Client: My target is an HTH LytTR-type domain-containing protein from Emticicia, possibly just one domain of it: MKQPKIIQKIPREKKIILMESDNNYTIIHLSDGKKLLSGYNLKFYEDRTDNQSFMRLNRSEMINKTFVKLINLDEFSLTLNNGRRVHISRRRMKAFQAWI

My starting binder is this nanobody: QVQLQESGGGLVQAGGSLRLSCAASGNISNIVFTGWYRQAPGKERELVAGIRLSGKTDYADSVKGRFTISRDNAKNTVYLQMNSLKPEDTAVYYCAVGNSAGFRNAEDLSYWGQGTQVTVSS

Folding the sequences together gives this model.
């Protein structure tokens, strides 16, 4: 599927670390620390992103596998390379374990 | 804290077989990758074979078709079956585990065994 222009315009050397829900908008976190605000919701992006590289882990956050730094299955959490901690919802834990 | 115990190394003639074992104990619930790495004198430590939490396996090109990694979850043990051994396989073999998505570089691994010597004579 075609991505919105906001995604298409991301420079090749910058990568998406995660996407997070902000009401009906999506905040896109880039590898350089910058953020983009998209008018599409997180579900829209979940349906259009490569599920080999991205997985939604909870109601509000979809992460890029490449940026997973530390995984703590006991605490249902992981830490991304930017220091952000992300909760892995109970219902998604089995799928996460198969995906990682 | 994770303890890794390697076993099964030794001296074998070219064409022979060995089976390495890596038994894990301690706080093993967060391990998402187990791998065998080897280091020959004067060379960098390299990934030989790995097995992910999902069961997917990864092999160095130089060992594909000859080596097989497997896991026994009941015993918390990972095995490396090494067949058709060559003198070039001579190295110290290390078991290592990680709790991150990376495993290609040694720096991505959290815990290491002490190593077991494999020597393949011609």

How does it sit?

Consultant: All structures and effects here come from computation, not from experiment. In CDR1, Ser29 hydrogen-bonds to target Asp74, Asn30 bonds to target Asn72 and the backbone of Leu73 and Asp74, and Val32 rests on target Ile71. In CDR2, Leu53 and Ser54 lie against the target's helical Gln97 and Ala98, while Arg52 sits near another positive charge, target Lys65. In CDR3, Asn99 pairs backbone to backbone with Ile71 on a target strand.

Client: Does Val32Asp with Leu53Ile reduce the binder's affinity?

Consultant: Yes, predicted affinity falls. The original side chains meet target Ile71 and Gln97, whereas the mutant has no reliable placement. A carboxylate beside greasy Ile71 is a plausible cause, but the substitutions are not separated.

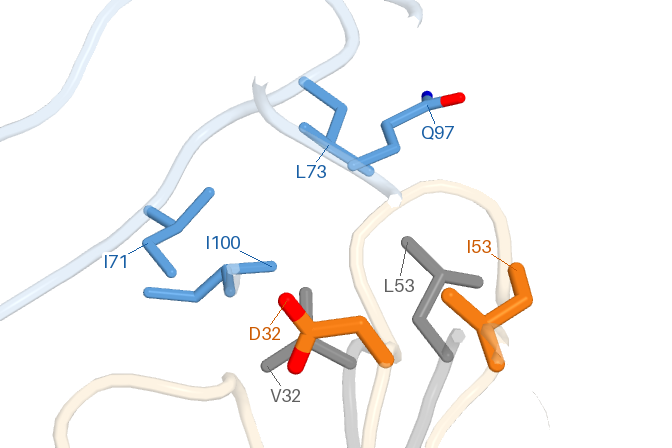
Val32Asp and Leu53Ile overlaid on the parent's pose near target Ile71 and Gln97, with old side chains gray, new ones orange and target residues blue. Dashes in these pictures mark polar contacts in a single prediction; the text follows the consensus of the predictions, so the two can differ.

Client: Would Asn30Trp with Ser100Glu be worth keeping?

Consultant: No, modelled binding declines, and the docking becomes uncertain. Binder Ser100 only grazes the target, so I suspect the bulky tryptophan, which cannot reproduce asparagine's hydrogen bonds along target Asn72 to Asp74.

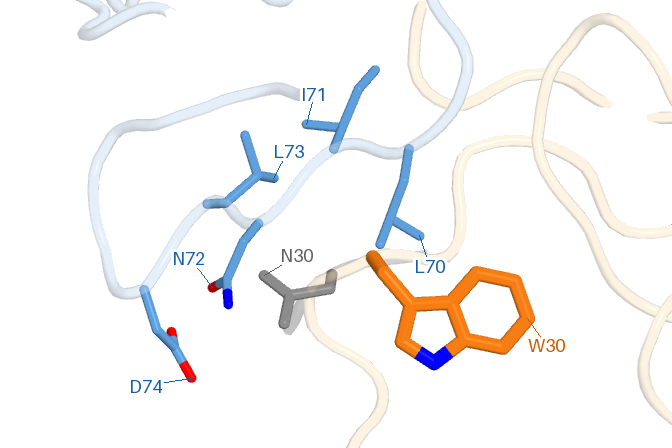
Asn30Trp beside target Asn72, Leu73 and Asp74.

Client: With Ala101Leu and Ser110Asn, is the complex more or less stable?

Consultant: About equally stable in the prediction, so neither is kept. Leucine, like alanine, only brushes target Lys65, Val68 and Ile71, and binder position 110 makes no lasting contact either way.

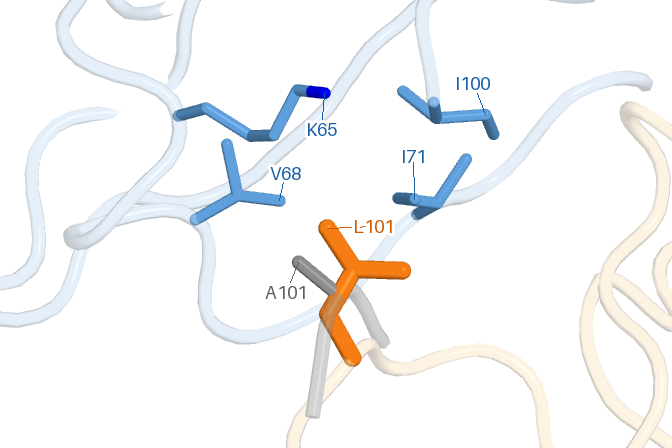
Ala101Leu near target Lys65, Val68, Ile71 and Ile100.

Client: Is the Asn99Leu mutant a stronger or weaker binder than the parent sequence?

Consultant: Weaker, by prediction, with no dependable pose. Leucine could in principle keep the backbone bond to target Ile71, so that contact alone doesn't explain the loss.

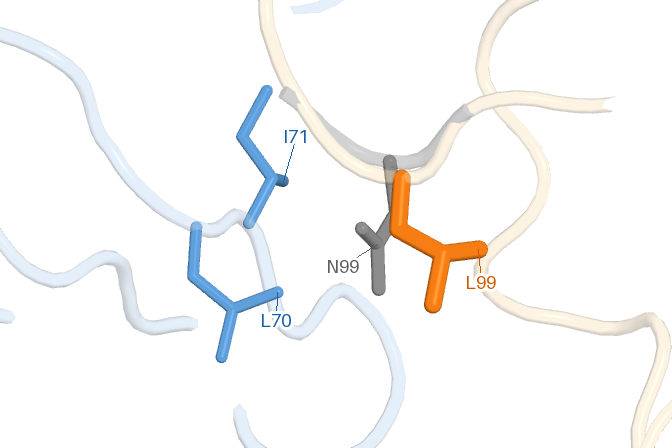
Asn99Leu beside target Leu70 and Ile71.

Client: After Ser29Val and Glu107Ser, does binding go down?

Consultant: No, computed binding goes up, and this becomes the parent sequence. Binder Val29 lies against target Asp74 where serine made a hydrogen bond, and binder Asn30 gains a bond to that aspartate. This rearrangement may be the benefit, though removing a charge at binder position 107, which has no regular contact, could contribute.

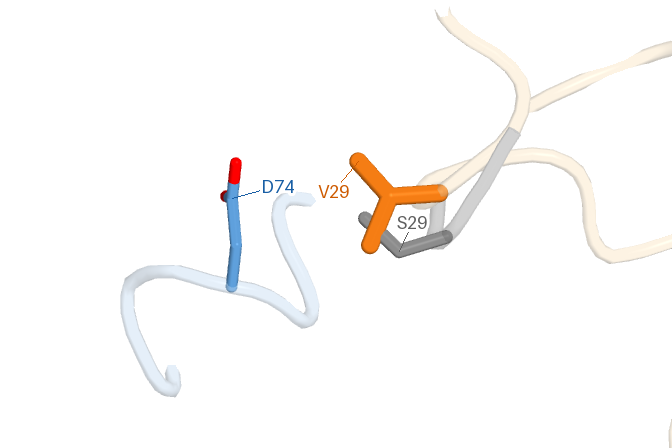
Ser29Val beside target Asp74.

Client: Does Arg52Glu with Ala101Leu reduce affinity?

Consultant: Yes, predicted affinity drops sharply, and no convincing pose remains. Glutamate looks like a good partner for target Lys65, but arginine may matter for more than its charge. Binder Ala101 also now nestles against target Lys65, Val68 and Ile100, where leucine might fit differently.

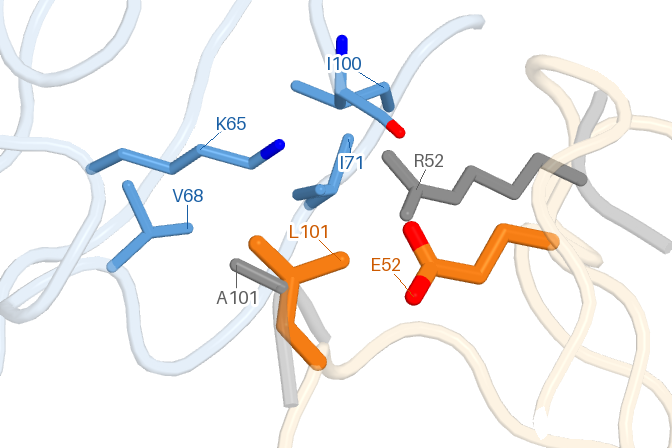
Arg52Glu and Ala101Leu near target Lys65, Val68 and Ile100.

Client: Would Gly102Tyr be worth adopting?

Consultant: Not especially; expected binding barely changes, so the parent sequence stays. Tyrosine reaches target Thr66 and bonds to its backbone, where glycine has no stable contact. Added contacts need not bring a net gain.

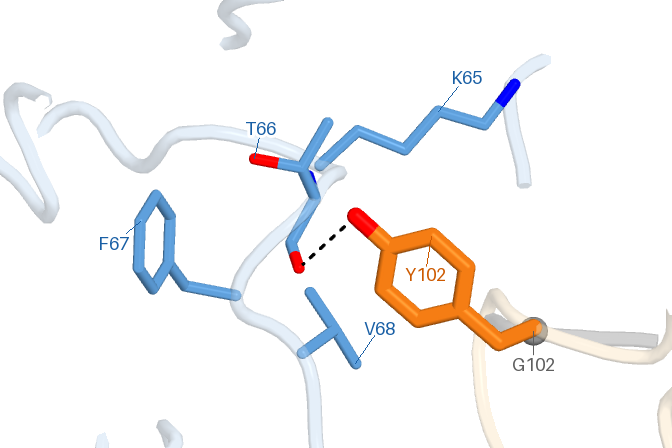
Gly102Tyr near target Lys65, Thr66 and Val68.

Client: What do Val29His, Ser54Thr and Asn99Trp do to the complex's stability?

Consultant: It is predicted to be far less stable, without a trustworthy pose. The replaced residues touch target Asp74, Ala98 and Ile71 respectively. Tryptophan may crowd the backbone pairing, but any of these larger side chains could be responsible.

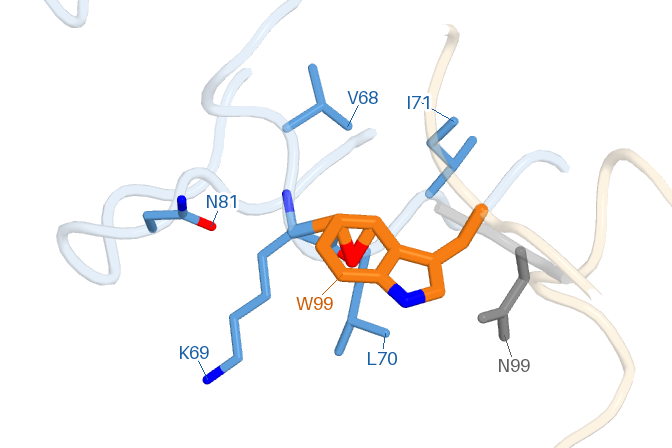
Asn99Trp near target Lys69, Leu70 and Ile71.

Client: Is a mutant with Val29Ser, Arg52Thr and Ser107Glu stronger or weaker?

Consultant: Much weaker in the model, and its placement is unresolved. It undoes both adopted substitutions, including the valine against target Asp74, and removes binder Arg52. Again, taking away the positive charge near target Lys65 accompanies a loss, although never as a lone change.

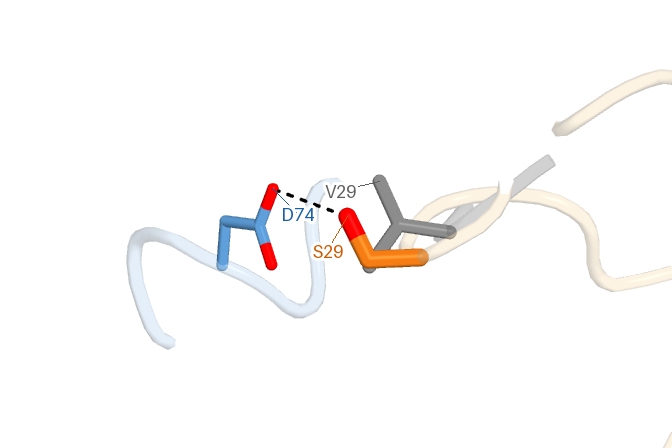
Val29Ser beside target Asp74.

Client: Does binding fall after Leu53Gly, Ser54Asn and Asn99Asp?

Consultant: Yes, predicted binding falls steeply, with no settled pose. Glycine removes the side chain lying on target Gln97, asparagine adds bulk by target Ala98, and aspartate brings charge near target Ile71. Each could hurt.

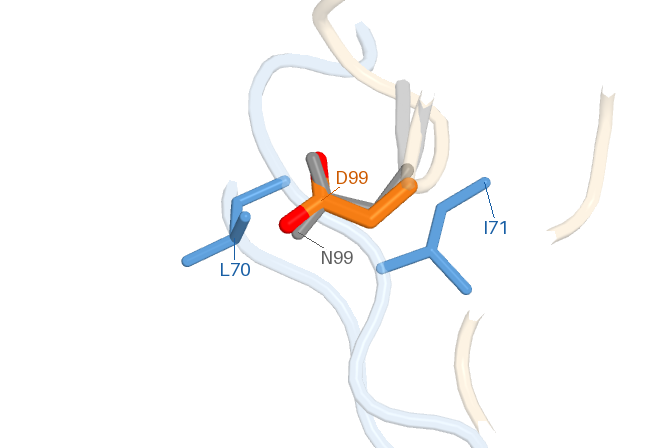
Asn99Asp overlaid on the parent's pose beside target Leu70 and Ile71.

Client: Does Asp108Tyr lower affinity?

Consultant: Yes, computed affinity is far lower, and the mutant cannot be placed with confidence. Binder Asp108 has no persistent target contact in this parent sequence, so the contacts offer no explanation.

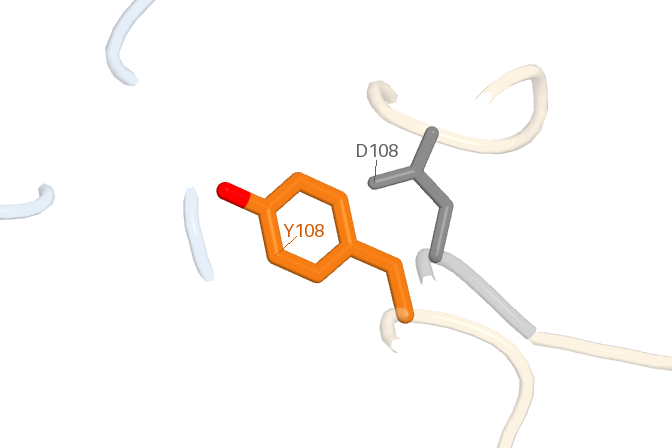
Asp108Tyr, with no target residue close enough to draw.

Client: Would Ser54Tyr be worth keeping?

Consultant: No, modelled binding declines greatly, leaving no clear pose. Serine fits against Ala98 on the target helix, and there is probably too little room for an aromatic ring.

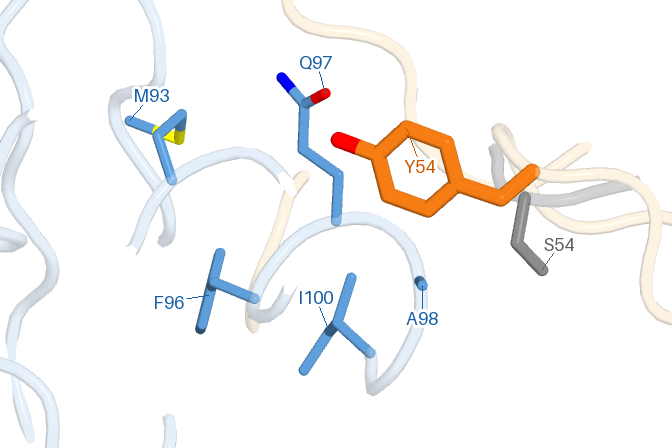
Ser54Tyr overlaid on the parent's pose near target Gln97, Ala98 and Ile100.

Client: With Ala101Leu, Gly102Tyr and Ala106Pro, is the complex more or less stable?

Consultant: More stable, by prediction, and all three enter the parent sequence. Binder Tyr102 now leans on target Lys69 and hydrogen-bonds to target Asn81, while binder Leu101 gives up alanine's packing and only skims target Ile100. Binder Ser54 gains a bond to that isoleucine's backbone, and binder Arg52 is no longer close to target Lys65.

Binder Pro106 has no sustained contact but may stiffen CDR3. Since the leucine and tyrosine bring no gain in earlier mutants, the benefit may come from proline or from the combination.

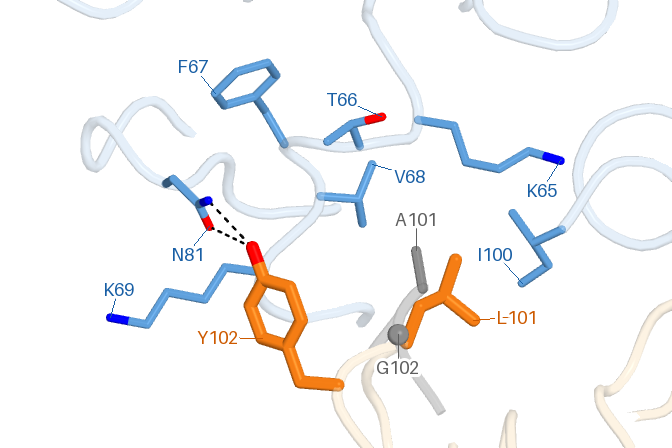
Ala101Leu and Gly102Tyr near target Lys69, Asn81 and Ile100.

Client: On this parent sequence, does Asp108Tyr give a stronger or weaker binder?

Consultant: A stronger one, as modelled, and it is carried forward. Tyrosine lies against target Lys69, whose long hydrocarbon stem suits a ring, where aspartate has no regular partner. Binder Arg52 gains a bond to the backbone of target Ile100, and binder Asn99 adds packing and a hydrogen bond at target Ile71. The same substitution is very damaging on the previous parent, so it seems to need the altered CDR3.

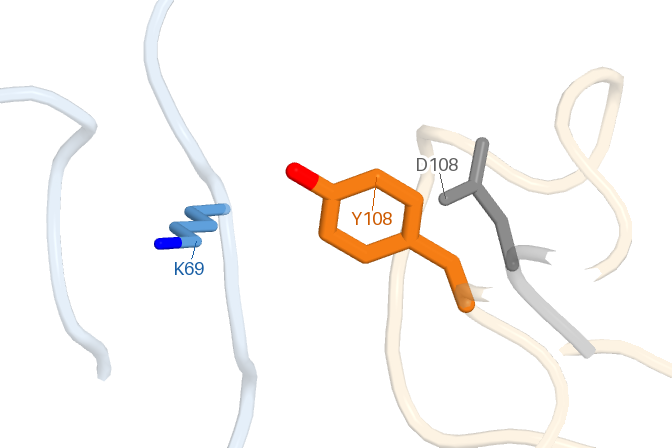
Asp108Tyr beside target Lys69.

Client: After Asn30Lys, does binding go down?

Consultant: Yes, predicted binding goes far down. Lysine touches target Leu73 and Asp74 but loses asparagine's hydrogen bonds to them. Packing by binder Val29, Asn99 and Leu101 also disappears, suggesting that Asn30 positions much of the interface.

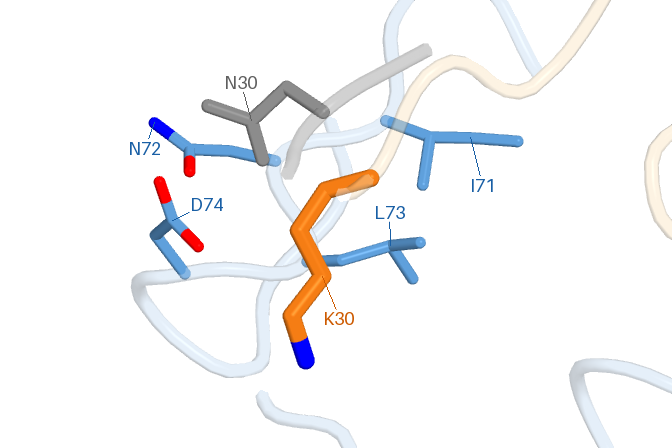
Asn30Lys beside target Asn72, Leu73 and Asp74.

Client: Do Val29Ser, Tyr102Pro and Ser107Glu reduce affinity?

Consultant: Yes, expected affinity is greatly reduced. Proline loses tyrosine's contacts with target Thr66, Lys69 and Asn81, and binder Tyr108 and Asn99 lose their packing. Binder Ser29 returns to hydrogen-bonding with target Asp74, and binder Glu107 finds no lasting partner. Losing the ring probably matters, but the reversions may share the blame.

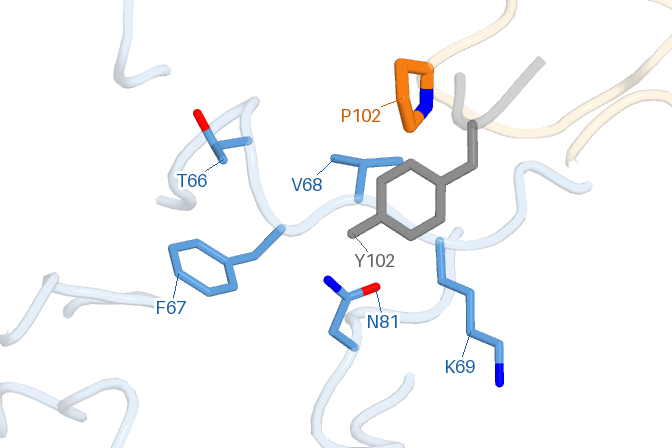
Tyr102Pro near target Thr66, Lys69 and Asn81.

Client: Which design is best overall?

Consultant: The one carrying Ser29Val, Ala101Leu, Gly102Tyr, Ala106Pro, Glu107Ser and Asp108Tyr, which has a confidently modelled interface and far better predicted binding than the start: QVQLQESGGGLVQAGGSLRLSCAASGNIVNIVFTGWYRQAPGKERELVAGIRLSGKTDYADSVKGRFTISRDNAKNTVYLQMNSLKPEDTAVYYCAVGNSLYFRNPSYLSYWGQGTQVTVSS

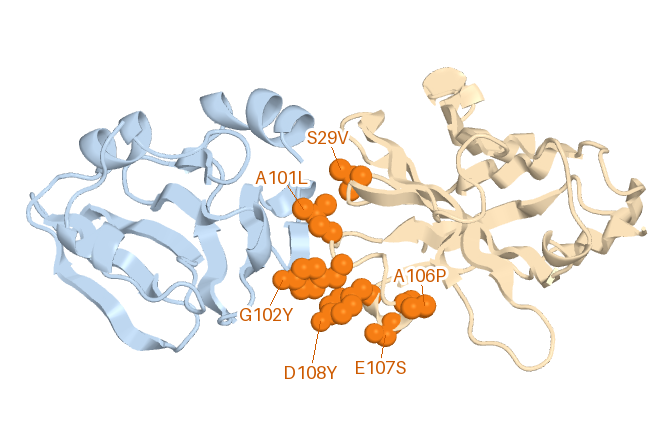
The whole final complex, with the target pale blue, the binder pale orange and side chains that differ from the start as orange spheres.

Client: What does this target want from a binder?

Consultant: In CDR1, the predictions favor Asn30 for hydrogen bonds to target Leu73 and Asp74, flanked by compact nonpolar Val29 and Val32. In CDR2, they favor keeping Arg52, bonded to the backbone of target Ile100, with Leu53 and a small Ser54 against the target helix. In CDR3, they favor Asn99 along target Ile71 and tyrosines at 102 and 108 against target Lys69, in a loop that also carries Leu101 and Pro106.

They argue against long or bulky side chains at binder position 30, a ring at 54, replacing Asn99 and, less certainly, a charge at 32 or proline at 102. The tyrosines depend on their setting, so judge each together with the rest of its loop.